# Substitutions in a minibinder against a mannose-6-phosphate isomerase type II C-terminal domain-containing protein

A phenylalanine on a β-strand stands out in this site, amid leucines, isoleucines and a scattering of polar side chains. The target is a mannose-6-phosphate isomerase type II C-terminal domain-containing protein, possibly just one domain of it, and the binder is a 74-residue helical miniprotein.

Target: MSLERSDRPWGNYEVLLETSTHKIKTITVKPGARLSLQRHQKRAEHWFIVSGTALVTIAENKFEKTANSSVDIEIGQLHRIENIGRTDLIFIEVQTGTYFGEDDIERVEDDFGRA

Starting binder: DEESFSEEDREALDLVRYYAERYPNDLLRLFVRSIRLIERMSPPAKRRIARFFERRADNPAFRQMASIIRAMAQ

The predicted pose of the binder on its target:
Amino acid sequence: MSLERSDRPWGNYEVLLETSTHKIKTITVKPGARLSLQRHQKRAEHWFIVSGTALVTIAENKFEKTANSSVDIEIGQLHRIENIGRTDLIFIEVQTGTYFGEDDIERVEDDFGRA
Amino acid sequence: DEESFSEEDREALDLVRYYAERYPNDLLRLFVRSIRLIERMSPPAKRRIARFFERRADNPAFRQMASIIRAMAQ
């Protein structure tokens, strides 16, 4: 029902929809910032790049992604997204699975001391 | 045949198609305006709107909408 917005050191996200089987966010990442390297055991994630330039980490592999591209992240896979461009990186994240709580997140590396 | 859909499904389908025509190159705006309507659709209506976007997938925003709808079904 109500949209949730959360400000973070790297940018912000807004929750648009949450059901028993999906949680959907829009995520904005500041130029040069990156999210924590993380994994989670109860959900998969699907990213749809709206604008900007991302460096995406999946396990030990890295790829560049831009608008109109997408990324699938399986349950348990280490992943990170970094804005390597000079404008905001905006993407849509669809979480699928059985549980979407923040306590399922394992942060392995974090520029902001949350690991 | 859309005449077999409920009134609620028909209204949602019409609105999503209207937003697709209005925001054909703005994935974020199309998505934000449409996603709750799509979530509430019956399974047959969800399939119908997914096909609408799939048939128009030479448009990158519509291709992404189709992919998002399919991801939600998993």

That phenylalanine, target F48, lies against binder helix 4, while helix 2 covers target L16, I24, T26 and I92. All structures and outcomes here come from computational predictions assessed at the interface, not from measurements.

## R36K and A61L

The first candidate combines R36K and A61L, and ranks far worse than the starting design. Binder R36, on helix 2, originally hydrogen-bonds to the backbone of target M1 and L16, while A61, on helix 4, only grazes target N68. No reliable pose emerges, and the two effects cannot be separated.

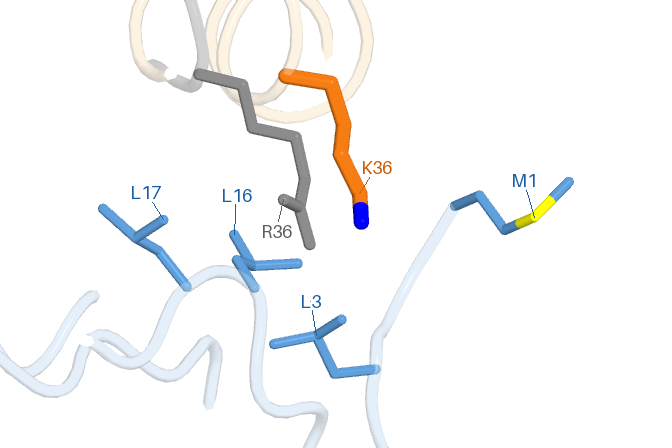
R36K near target M1, L3, L16 and L17, with the old side chain gray, the new one orange and target residues blue. These views use one predicted model apiece and draw its polar contacts as dashes; the description keeps to bonds found in a majority of the models.

## F31W and Q64Y

With F31W and Q64Y, the modelled interface deteriorates sharply. Binder F31, on helix 2, lies against target L16, I24, T26 and I92; tryptophan keeps only I24 and I92. On helix 4, tyrosine meets target H46 and F48 but gives up the glutamine's N68 contact and its hydrogen bond to the S69 backbone. The binder shifts, suggesting that the larger rings together do not fit the original arrangement.

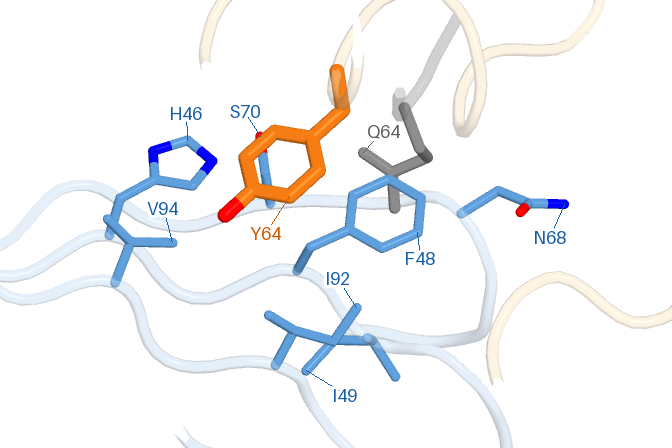
Q64Y with target H46, F48, N68 and neighbouring residues.

## E39L

E39L is predicted to impair binding severely. The glutamate on helix 2 rests against target L17 and T19, and with leucine the binder has no dependable placement. This edge of the site may need a polar group, though the original contacts do not explain so large a loss.

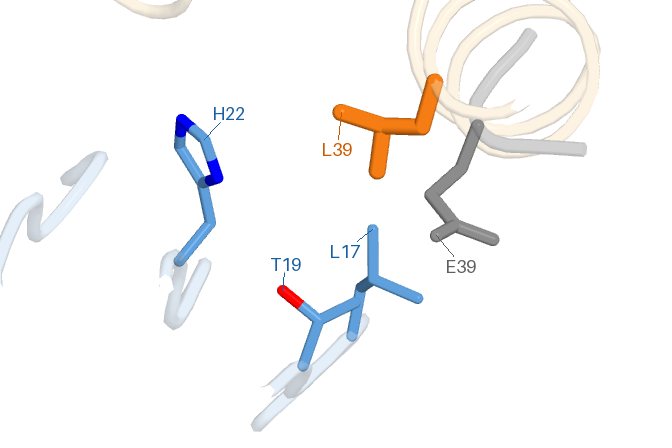
E39L beside target L17, T19 and H22.

## L27V and L28V

Predicted binding is greatly reduced by L27V with L28V. These helix 2 leucines contact target I92 and T26, respectively, and the candidate yields no credible pose. Valine is shorter and less suited to helices, so either reach or helix stability could suffer.

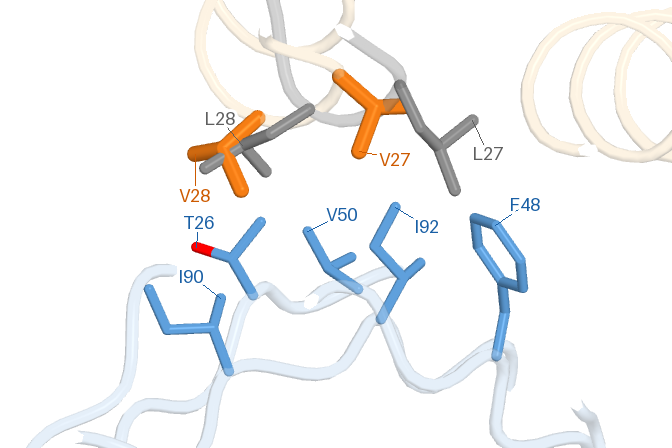
L27V and L28V with target T26, F48, V50, I90 and I92.

## L27K

L27K also ranks far worse. Leucine offers target I92 a nonpolar partner, whereas lysine leaves the pose unresolved. A charge is probably costly in such hydrophobic surroundings.

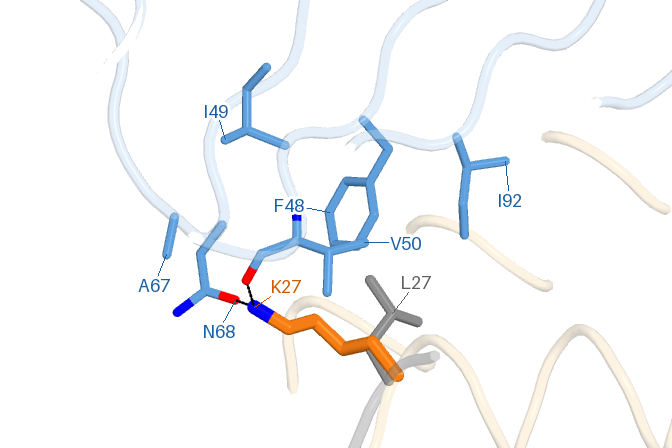
L27K near target F48, V50, I92 and adjacent residues.

## V32K

With V32K, the modelled interface improves. The valine on helix 2 merely brushes target L16, but lysine forms a salt bridge with target E14 and lies against T26. Its long chain and charged tip appear to suit this border between nonpolar and acidic surface. V32K is carried forward in the best design so far.

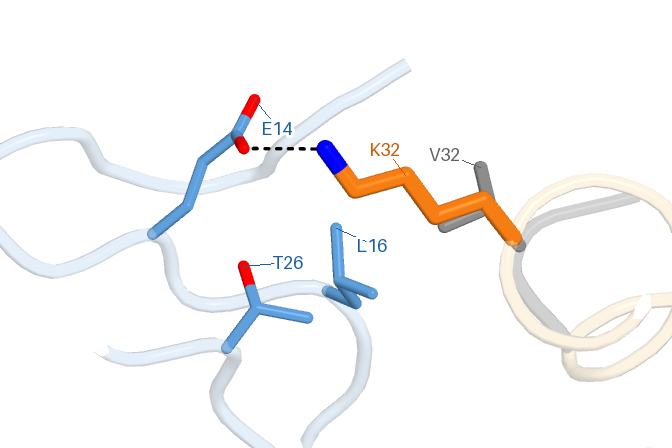
V32K with target E14, L16 and T26.

## P60T and A61Q

P60T with A61Q, both on helix 4, is predicted to impair binding heavily. Threonine retains the proline's contact with target N68, and glutamine adds a hydrogen bond to it. However, binder F31 and K32 leave target T26, and binder Q64 loses its bond to the S69 backbone. These losses may outweigh the gains, which include contacts with target V94 and H22.

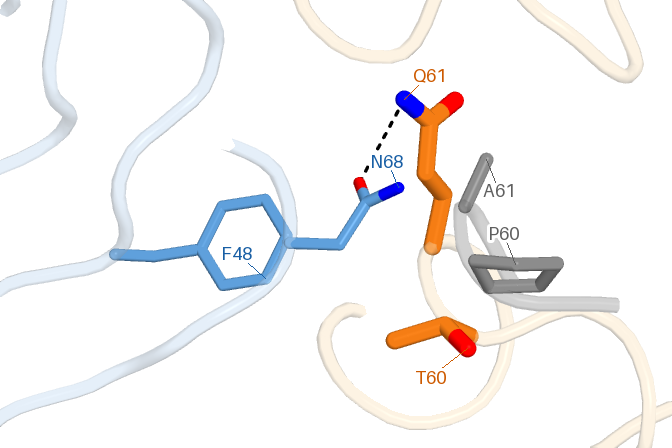
P60T and A61Q beside target F48 and N68.

## L27Y and E39K

Under L27Y and E39K, the modelled interface deteriorates drastically. Leucine had met target I92 and glutamate target L17 and T19, but the new helix 2 finds no convincing position. Either the bulkier ring or the reversed charge could be responsible.

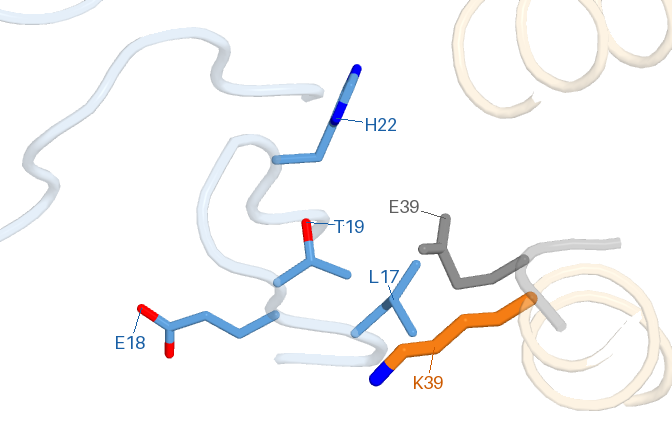
E39K near target L17, E18, T19 and H22.

## P60E

P60E ranks worse than the best design so far. Glutamate keeps the packing against target N68 and hydrogen-bonds to it, while binder R63 bonds to that residue's backbone. These contacts do not explain the decline; proline's rigidity may help shape this end of the helix.

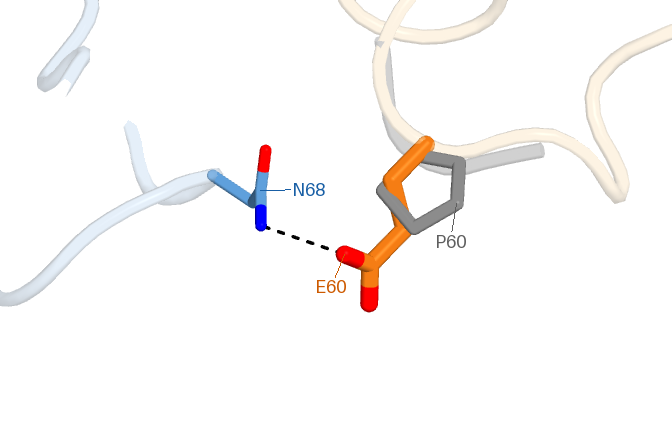
P60E beside target N68.

## Q74R

Q74R leaves predicted binding essentially unchanged. The binder's terminal glutamine, in a loop, only skims target H46 and T96. Arginine lies against H46, hydrogen-bonds to it and forms a salt bridge with target D72, while binder K32 loses contact with target T26. New bonds from a flexible terminus may be worth little, and the substitution is not kept.

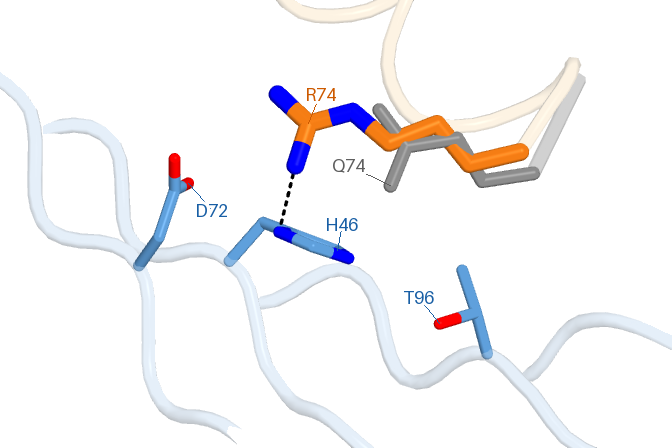
Q74R with target H46, D72 and T96.

## Q64L

Q64L is predicted to impair binding substantially. Leucine still touches target F48, but loses N68 and cannot replace the glutamine's hydrogen bond to the S69 backbone. Binder F31 and K32 also leave target T26, and binder S67 leaves F48, although some nonpolar contacts form elsewhere. The amide may help hold both helices in register.

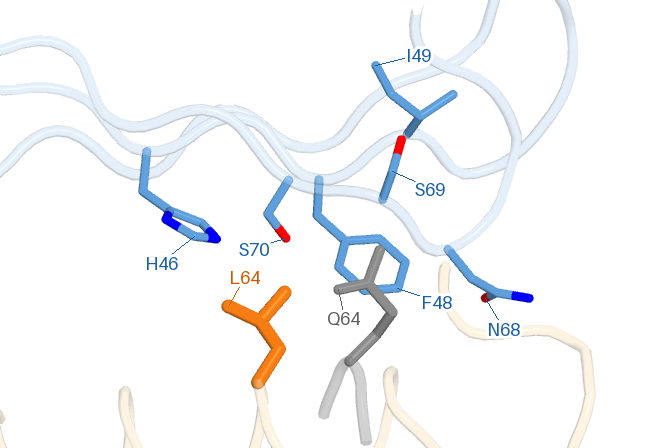
Q64L with target F48, N68, S69 and surrounding residues.

## Q74F

The candidate with Q74F ranks about level with the best design so far. Phenylalanine settles against target T21, replacing the glutamine's faint contacts with H46 and T96. The terminus seems tolerant of very different side chains, and glutamine stays.

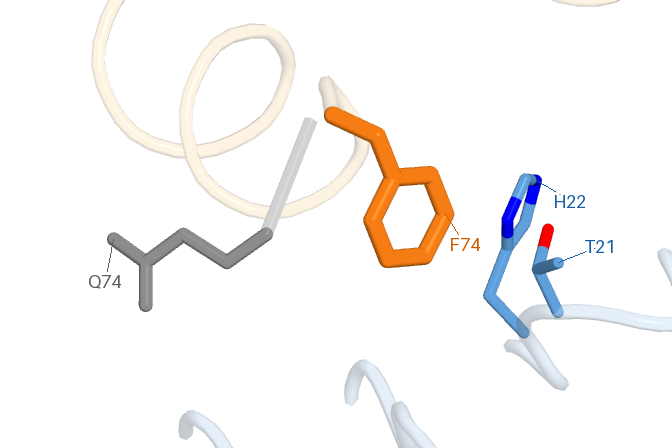
Q74F near target T21 and H22, with the old binder laid onto the new pose.

## R36Q and A71I

Predicted binding is improved by R36Q with A71I. On helix 2, glutamine preserves the arginine's hydrogen bonds to the backbone of target M1 and L16, so these do not require a charge. On helix 4, isoleucine keeps the alanine's contact with target H46 and also reaches F48, while binder M72 loses a backbone hydrogen bond to target H22. Fuller coverage of F48 is a plausible benefit, but neither substitution is tested alone. Both join V32K in the best design so far.

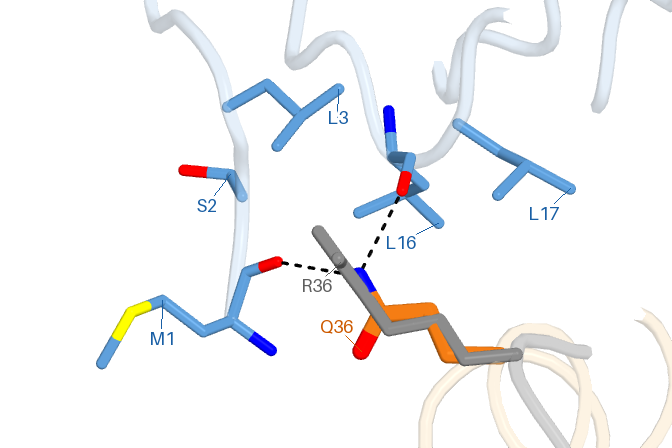
R36Q with target M1, S2, L3, L16 and L17.

## L27F

With L27F, the modelled interface deteriorates. The ring extends the leucine's contact with target I92 to F48 and V50, yet binder L28 and F31 lose target T26, and binder Q64 loses its bond to the S69 backbone. The extra bulk appears to gain local packing at the expense of the wider fit.

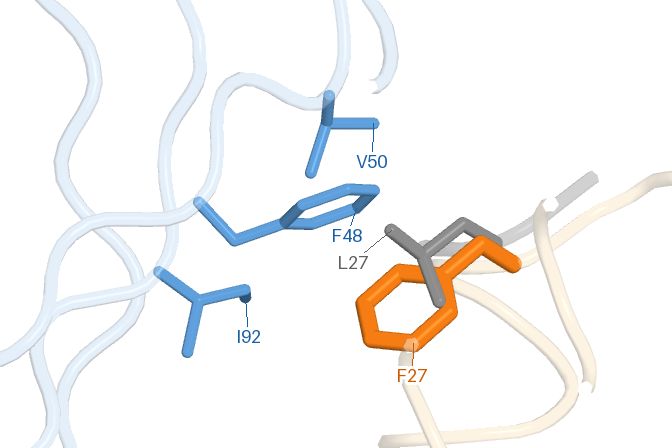
L27F with target F48, V50 and I92.

## Q64E and S67K

Q64E with S67K ranks worse. Glutamate stays against target F48 but hydrogen-bonds to H46, abandoning N68 and the S69 backbone. Lysine meets target H46, where the serine had met F48. Amid other rearrangements, binder I68 leaves F48 and binder F31 leaves target T26, suggesting a less favorable seating of the helices.

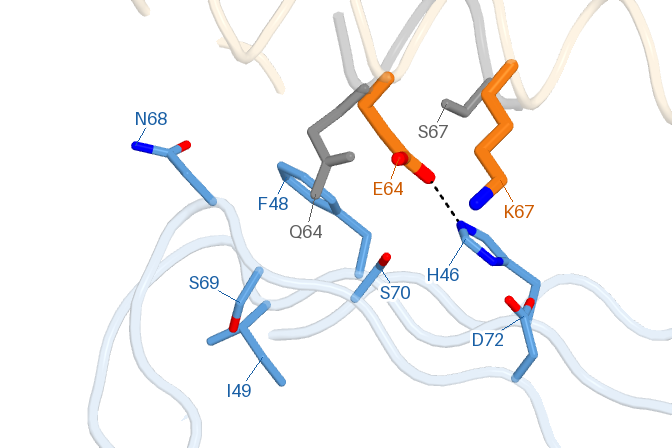
Q64E and S67K with target H46, F48, N68, S69 and nearby residues.

## Q64E

Predicted binding is reduced by Q64E alone as well. Glutamate again trades target N68 and S69 for H46, and binder L28, F31 and S67 lose target I90, T26 and F48, respectively. Despite its similar size, the carboxylate lacks glutamine's hydrogen-bond donor, which may be what the S69 backbone requires.

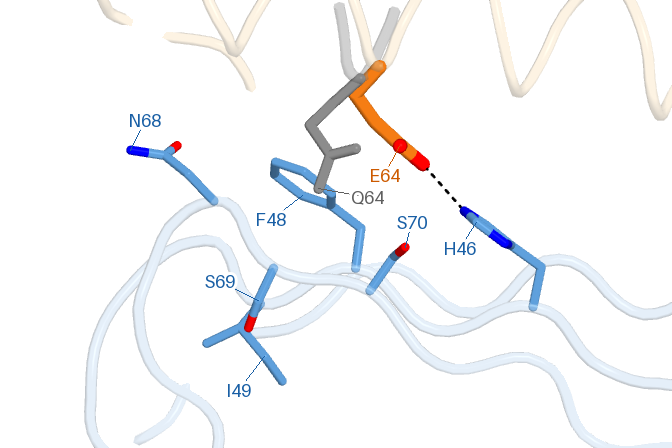
Q64E with target H46, F48, N68, S69 and nearby residues.

## The final design

The best design overall carries V32K, R36Q and A71I. It ranks far better than the start, and its interface is predicted with confidence.

Final binder: DEESFSEEDREALDLVRYYAERYPNDLLRLFKRSIQLIERMSPPAKRRIARFFERRADNPAFRQMASIIRIMAQ

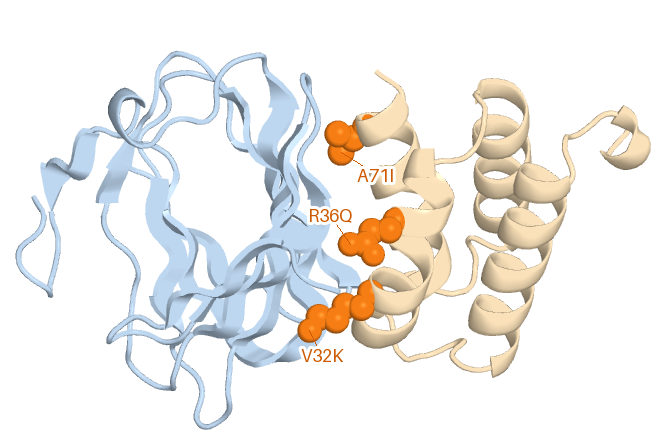
The final complex, with the target pale blue, the binder pale orange and side chains that differ from the start as orange spheres.

## What the target wants from a binder

The predictions favor a closely fitted nonpolar core. Binder L27, L28 and F31 cover target L16, I24, T26, I90 and I92, while binder S67, I68 and I71 surround F48 and M72 meets H22 and I24. Leucine suits position 27 better than lysine or phenylalanine.

Around this core, the models favor specific polar groups: lysine at binder position 32 for target E14, glutamine at 64 for the S69 backbone, and a hydrogen-bonding side chain at 36 for the M1 and L16 backbone. Binder E39, which hydrogen-bonds to target H22 in the final model, and P60 are best retained, while position 74 is permissive. The predictions argue against charge or extra bulk at 27, against replacing Q64, and against gaining a local contact at the cost of F31's packing against target T26.